The target was serine acetyltransferase from an unclassified Rhodococcus, possibly a single domain of the enzyme.

Target sequence: MRDVELMRAMRYMRLAILRQFYLKFVGIIAGISIPPGVFGPGLSIPHYGSVIVNDKVRAGRFCRIHSGVNIGENRGSAPVLGDGVYFGPGAVAYGDIVIGNRCVVGANSVVNTSFGNDAVIAGAPAKQIGSSGIMSAMPAWIIKEMSDLVE

Starting binder sequence: SKREELRQDLKIRLATLKSGPFSKDQDQMEQLLSRLEEALNSDDDDELVDELASEFAEIAEEVGDERIEILGKQLAKKAKEAKKVRKEIREEQ

A model of the two together, with the target as the first chain:
Amino acid sequence: MRDVELMRAMRYMRLAILRQFYLKFVGIIAGISIPPGVFGPGLSIPHYGSVIVNDKVRAGRFCRIHSGVNIGENRGSAPVLGDGVYFGPGAVAYGDIVIGNRCVVGANSVVNTSFGNDAVIAGAPAKQIGSSGIMSAMPAWIIKEMSDLVE
Amino acid sequence: SKREELRQDLKIRLATLKSGPFSKDQDQMEQLLSRLEEALNSDDDDELVDELASEFAEIAEEVGDERIEILGKQLAKKAKEAKKVRKEIREEQ
């Protein structure tokens, strides 16, 4: 009698744990908020996780956006991104700025100023720390494919 | 200074535009961006920068690419602001 009640309680607890994982998975998927028309062709989101992009953002082709990224509006203006822009995990960009073609935004960076093409950008507030662009952050076959299409 | 920051911001935005195709009116838009770049490399051509940026923005509205349209509007706004700042400096001298 107690063994049956214990086994039933353990089954309910196991089902509750599985439900918790399911709800967490759905919440992770639902955390991706990228309006249509923001990004051009070839957008890559390699991992599930919170990605929030304001509907005024406009971005080019072949961008890569990791989890935890937030690209937001400030005072009615949102960032414009070039082609092949890489956002590392947890990076934030906002306001009336441009991030140029082939830029890399490092993990957990906060970008509130504009950066030209091929910048490697890091920090909070972000500064340019290099000029190698996506060569530092993307696989070589992707860089080659992008170079052949853009050139 | 504020004017110099605006002109540097314009150069960054222009560089992003020059690397991309426009699909419509390609030659005209490329010529305008080239002239705008030359004007930005001159320290005294704020009026010309404003005129070229405004012309680019008008054409950019008809390209059918919202990113180019937005960048064109931003160029025109920044160029006009730079001209206004230059005028204010002259009036204070």

Every structure and binding effect described here was predicted by computation, and none was measured.

## Candidate 1: positions 13 and 16

The binder received isoleucine in place of Arg13 and glutamate in place of Thr16, a pair classified as affinity-reducing in the prediction. In the starting design, the first incumbent, both residues lay in helix 1 and rested against the target's Val98. Arg13 also formed a salt bridge and a backbone hydrogen bond with the target's Asp96, while Thr16 used its own backbone to bond to the target's Asn101. The candidate could not be placed confidently on the target. Losing a charge pair and putting an acid beside valine were both plausible causes, but their effects could not be separated.

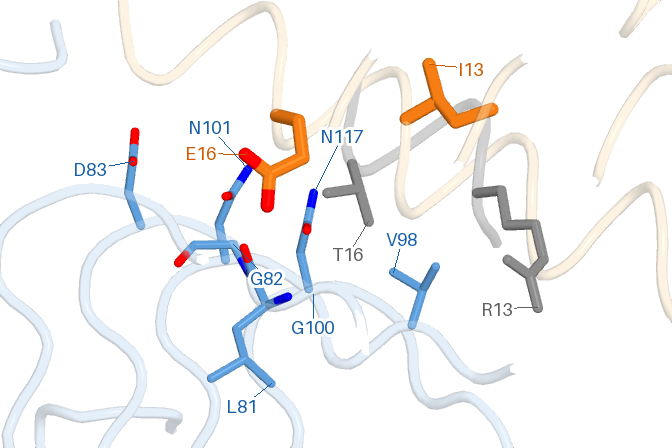
Ile13 and Glu16 laid onto the earlier pose near the target's Val98, Gly100 and Asn101, with old side chains gray, new ones orange and target residues blue. Only one of the repeated predictions is pictured each time, with dashes for its possible hydrogen bonds; some don't hold up in repeat predictions, and the text doesn't count them.

## Candidate 2: position 74

Arginine in place of the binder's Gln74 was flagged as probably tighter than the incumbent. The glutamine, in helix 4, had only grazed the target's Val80 and Asp96. Arginine lay against Asp96, formed a salt bridge with it and hydrogen-bonded to the backbone of the target's Ala78. Its reach and charge apparently outweighed two losses, the bond from the binder's Thr16 to Asn101 and a bridge from its Lys78 to Asp96. This candidate became the incumbent.

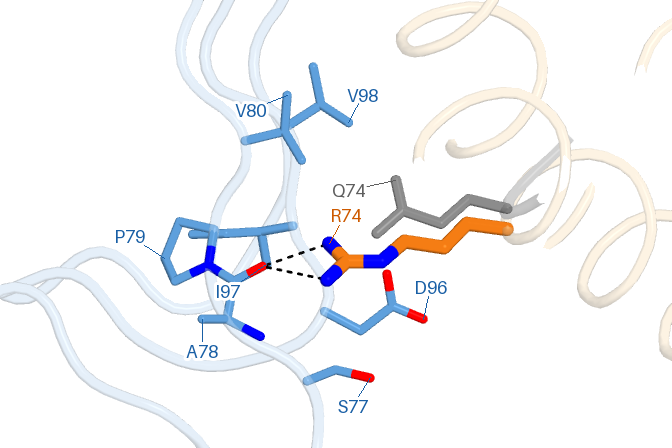
Arginine in place of Gln74, with the target's Ala78, Val80 and Asp96.

## Candidate 3: position 50

With alanine in place of the binder's Asp50, the predicted interface was likely better than the incumbent's. Neither residue made lasting contact with the target from this site in helix 3, so the contacts did not explain the gain. Alanine suits helices and the swap removed a negative charge, either of which might have helped indirectly. Ala50 was carried forward with Arg74.

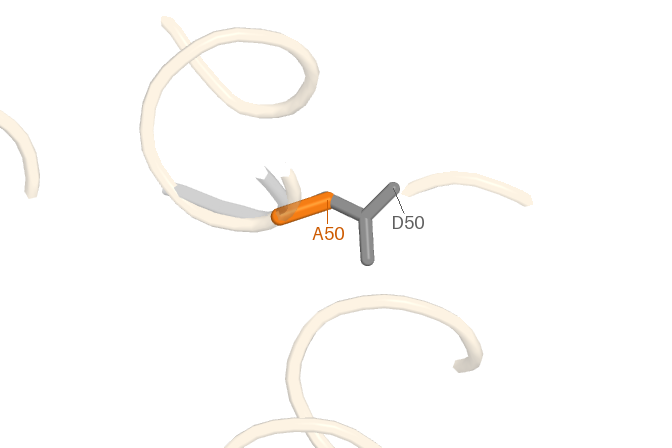
Alanine in place of Asp50, with no target residue near enough to be drawn.

## Candidate 4: position 74

Glutamine was restored in place of the binder's Arg74, and the candidate was predicted to bind much less strongly than the incumbent. Gln74 hydrogen-bonded to the target's Asp96, and the binder's Lys78 regained its bridge to that residue. These apparently could not replace arginine's packing, charge pair and bond to the target's Ala78 backbone. Arg74 stayed.

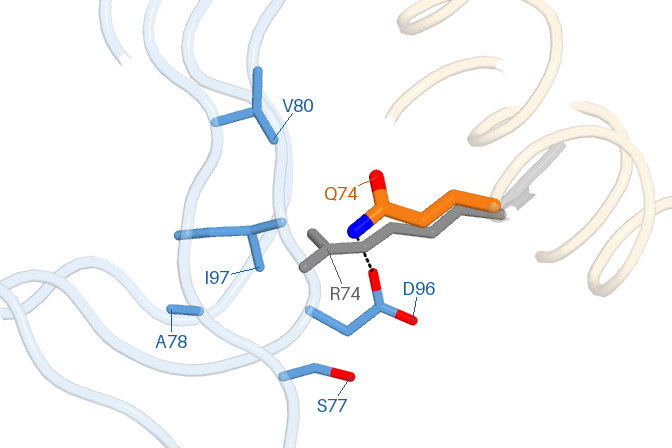
Glutamine in place of Arg74, with the target's Ala78, Val80 and Asp96.

## Candidate 5: positions 9 and 74

Tyrosine in place of the binder's Asp9, together with glutamate in place of Arg74, was classified as strongly affinity-reducing in the prediction. Asp9, in helix 1, had hydrogen-bonded to the target's Ser114, and Arg74 had paired with the target's Asp96. No reliable binding arrangement emerged. A bulky ring at the first site or charge repulsion at the second could have been responsible, and neither swap was kept.

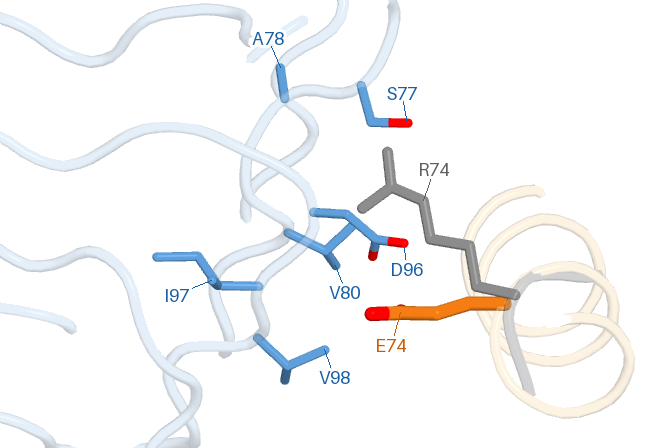
Glutamate in place of Arg74, laid onto the earlier pose near the target's Ala78 and Asp96.

## Candidate 6: position 9

Alanine in place of the binder's Asp9 was flagged as probably far looser than the incumbent. The hydrogen bond to the target's Ser114 disappeared, and the methyl side chain found no lasting partner. A carboxylate is a good acceptor for a serine hydroxyl, and this single swap suggested that the pairing mattered considerably. Asp9 was retained.

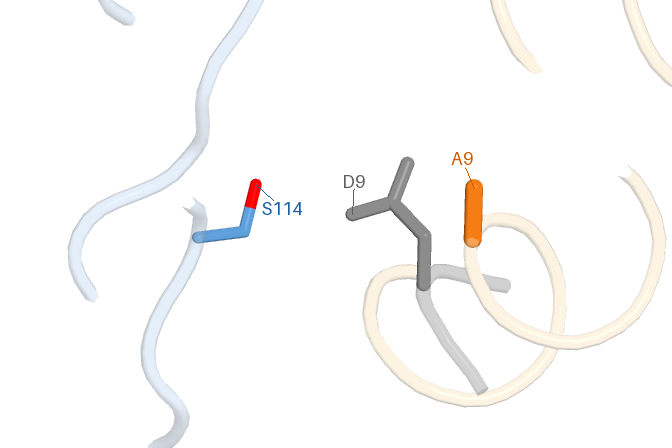
Alanine in place of Asp9, with the target's Ser114.

## Candidate 7: position 74

With aspartate in place of the binder's Arg74, the predicted interface was likely much worse than the incumbent's. The model gave no dependable placement, so new contacts could not be read. Aspartate was presumably too short to reach the target's Ala78 backbone and would have repelled the target's Asp96. The incumbent stood.

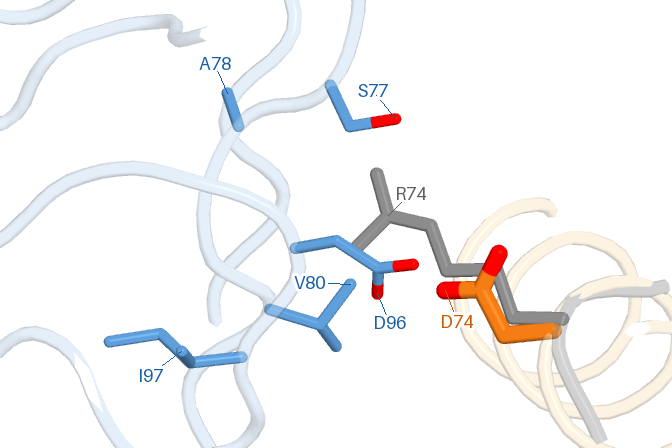
Aspartate in place of Arg74, laid onto the earlier pose near the target's Ala78 and Asp96.

## Candidate 8: position 67

The candidate with histidine in place of the binder's Arg67 was predicted to bind far more weakly than the incumbent. From helix 4, arginine had lain against the target's Arg58, Ala59 and Val80, bonded to the Leu81 backbone and formed a salt bridge with Asp83. Histidine kept the backbone bond and much of the packing, exchanging Val80 for Gly82, while the binder's Arg74 picked up Val80. The bridge was lost, probably because histidine is shorter and mostly uncharged, and the swap was discarded.

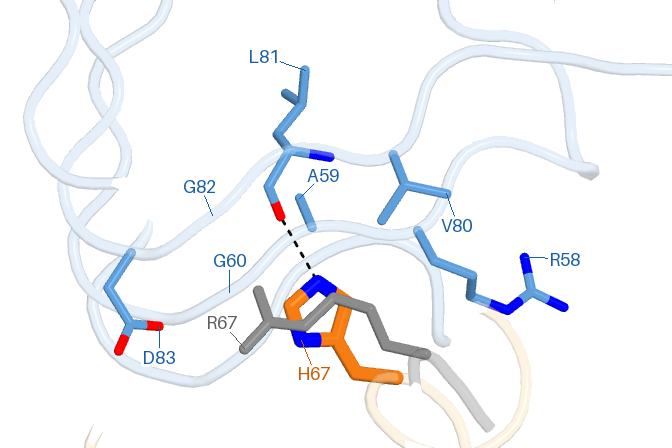
Histidine in place of Arg67, with the target's Arg58, Ala59, Val80, Leu81, Gly82 and Asp83.

## Candidate 9: position 78

Leucine in place of the binder's Lys78 was classified as affinity-reducing in the prediction. In the incumbent this helix 4 lysine only brushed the target's Asp96, and leucine made no persistent contact. So small a change in contacts explained little, although a positive charge near the aspartate may have helped even without a stable bridge. Leucine was not adopted.

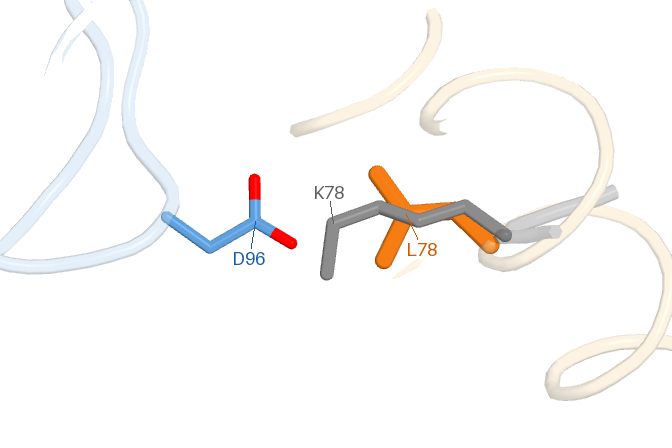
Leucine in place of Lys78, with the target's Asp96.

## Candidate 10: position 15

Methionine in place of the binder's Ala15 was flagged as probably indistinguishable from the incumbent in binding. Both residues made only glancing contact from helix 1 with the target's Asn117. The longer side chain apparently found nothing to fill, and alanine remained.

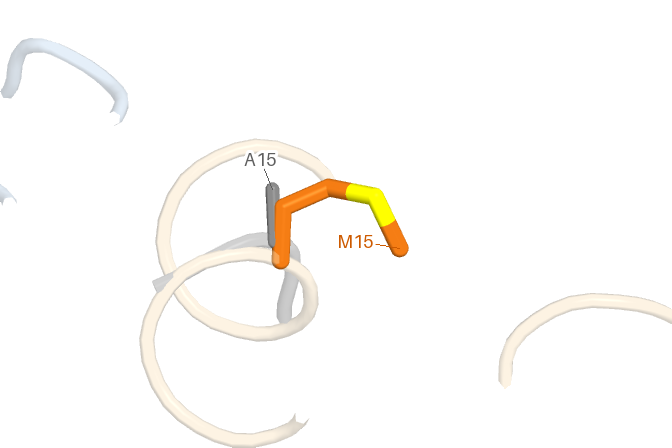
Methionine in place of Ala15, with no target residue near enough to be drawn.

## Candidate 11: position 13

With glutamate in place of the binder's Arg13, the predicted interface was likely far worse than the incumbent's. Packing on the target's Val98 survived, but the salt bridge and backbone bond to the target's Asp96 gave way to two negative charges close together. The binder's Asp9 also lost its bond to Ser114, and a renewed bridge from its Lys78 to Asp96 did not compensate. Position 13 thus appeared to need more than packing, and Arg13 was kept.

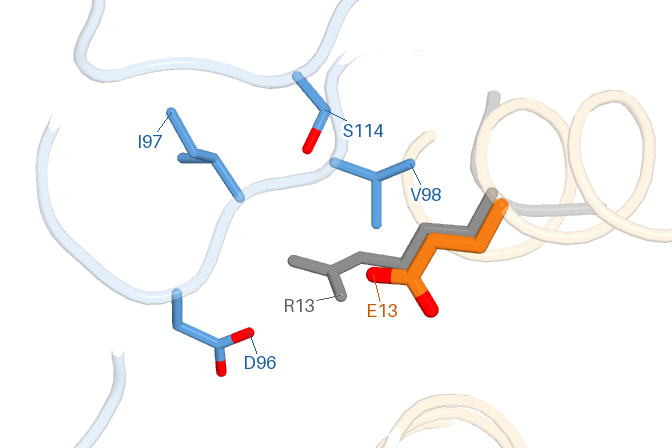
Glutamate in place of Arg13, with the target's Asp96, Val98 and Ser114.

## Candidate 12: positions 16 and 78

The binder with valine in place of Thr16 and arginine in place of Lys78 was predicted to bind more strongly than the incumbent. Valine touched the target's Val98 and Gly100 as threonine had, but offered a methyl instead of a hydroxyl to that nonpolar patch. Arginine turned lysine's marginal contact with the target's Asp96 into a salt bridge and a backbone hydrogen bond. In the binder's loop, Ser19 gained a hydrogen bond to the target's Asn101, and Pro21 settled against Asp83 and Asn101. Neither swap was tested alone, so the credit belonged to the pair, and both entered the new incumbent.

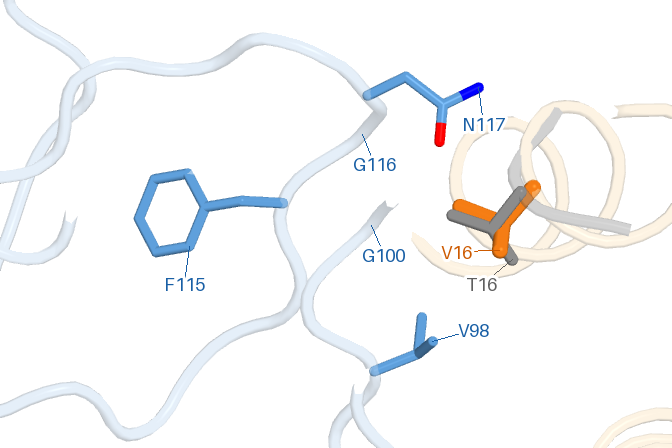
Valine in place of Thr16, with the target's Val98 and Gly100.

## Candidate 13: position 74

Histidine in place of the binder's Arg74 was classified as strongly affinity-reducing in the prediction. It still touched and hydrogen-bonded to the target's Asp96, but lacked the salt bridge and the bond to the Ala78 backbone. The binder's Pro21 also came away from the target's Asp83 and Asn101, and its Phe22 from Gly82. As with glutamine, hydrogen bonding to Asp96 seemed insufficient, and arginine stayed.

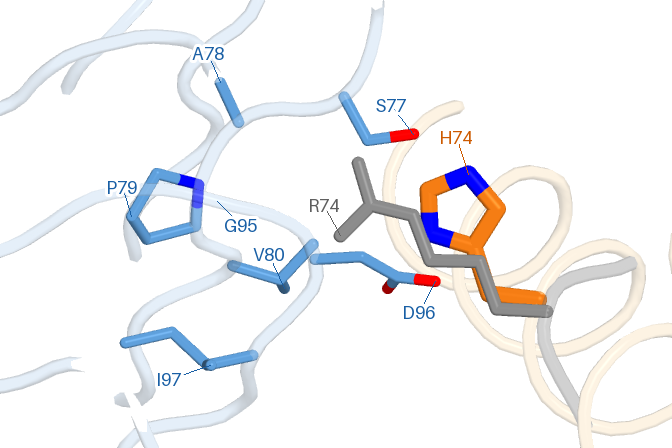
Histidine in place of Arg74, with the target's Ala78 and Asp96.

## Candidate 14: position 67

Histidine in place of the binder's Arg67, now alongside Val16 and Arg78, was flagged as probably much looser than the incumbent. It kept contact with the target's Ala59, Val80 and Leu81 backbone, but lost Arg58 and the bridge to Asp83. The binder's Pro21 lost its packing on Asp83 and Asn101, as did its Arg13 on Asp96. The Asp83 bridge was missing in both histidine candidates at this position, making its loss the likeliest shared cause. The incumbent was unchanged.

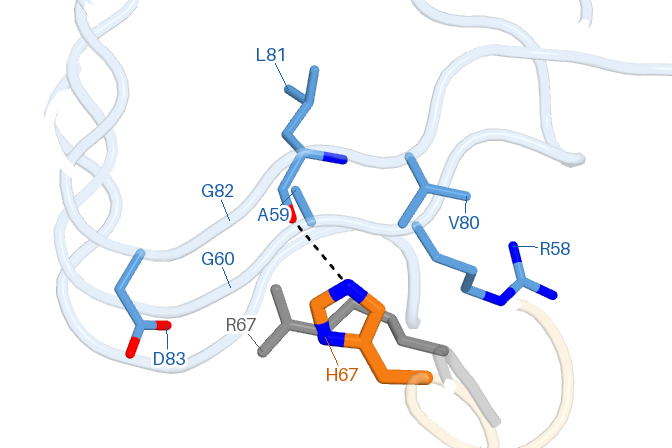
Histidine in place of Arg67, with the target's Arg58, Ala59, Val80, Leu81 and Asp83.

## Candidate 15: position 77

With arginine in place of the binder's Lys77, the predicted interface was likely about equal to the incumbent's. Lysine had made no lasting target contact from helix 4, whereas arginine formed a salt bridge with the target's Asp96. That aspartate already paired with the binder's Arg13, Arg74 and Arg78, so a further partner may have had little to add. The swap was not kept.

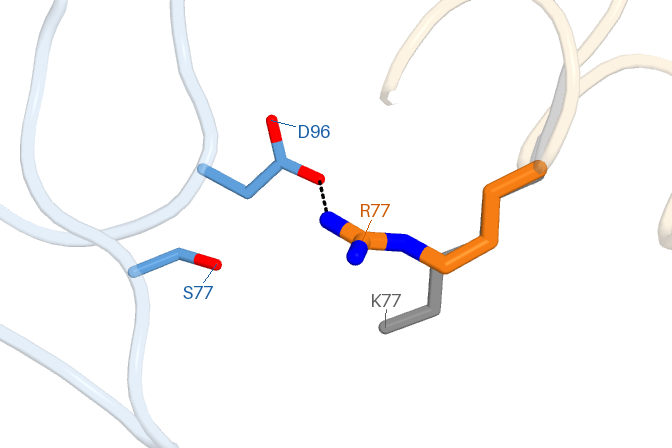
Arginine in place of Lys77, with the target's Ser77 and Asp96.

## What the predictions favored

Candidate 12 was the best overall, carrying Val16, Ala50, Arg74 and Arg78. Its interface was modelled with confidence, and it was predicted to bind far better than the starting design.

Final binder sequence: SKREELRQDLKIRLAVLKSGPFSKDQDQMEQLLSRLEEALNSDDDDELVAELASEFAEIAEEVGDERIEILGKRLAKRAKEAKKVRKEIREEQ

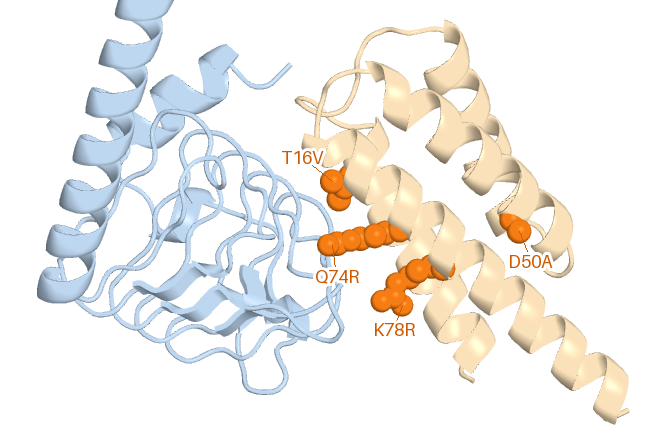
The whole final complex, with the target pale blue, the binder pale orange and the side chains that differ from the start as orange spheres.

The predictions favored long, positive side chains facing the acidic residues in the target's loops. The binder's Arg13, Arg74 and Arg78 gathered around the target's Asp96, and its Arg67 paired with Asp83. Each also hydrogen-bonded to the target's backbone, a double role that suits arginine's guanidinium group. The binder's Asp9 supplied an acceptor for the target's Ser114.

Nonpolar binder residues completed the fit, with Val16 and Leu71 on the target's Val98, Leu71 also on Val80, and Ile12 on Ser114 and Phe115. The binder's Glu66 and Ile70 met the target's Arg58, while its Ser19, Pro21 and Phe22 lay along Asn117, Asn101, Asp83 and Gly82. None of these was tested by a swap of its own. Ala50 was favored without any steady target contact.

The predictions disfavored acids at binder positions 13 and 74, histidine at 67 or 74, glutamine at 74, leucine at 78 and alanine at 9. Extra bulk at position 15 and another arginine at 77 brought no clear predicted gain.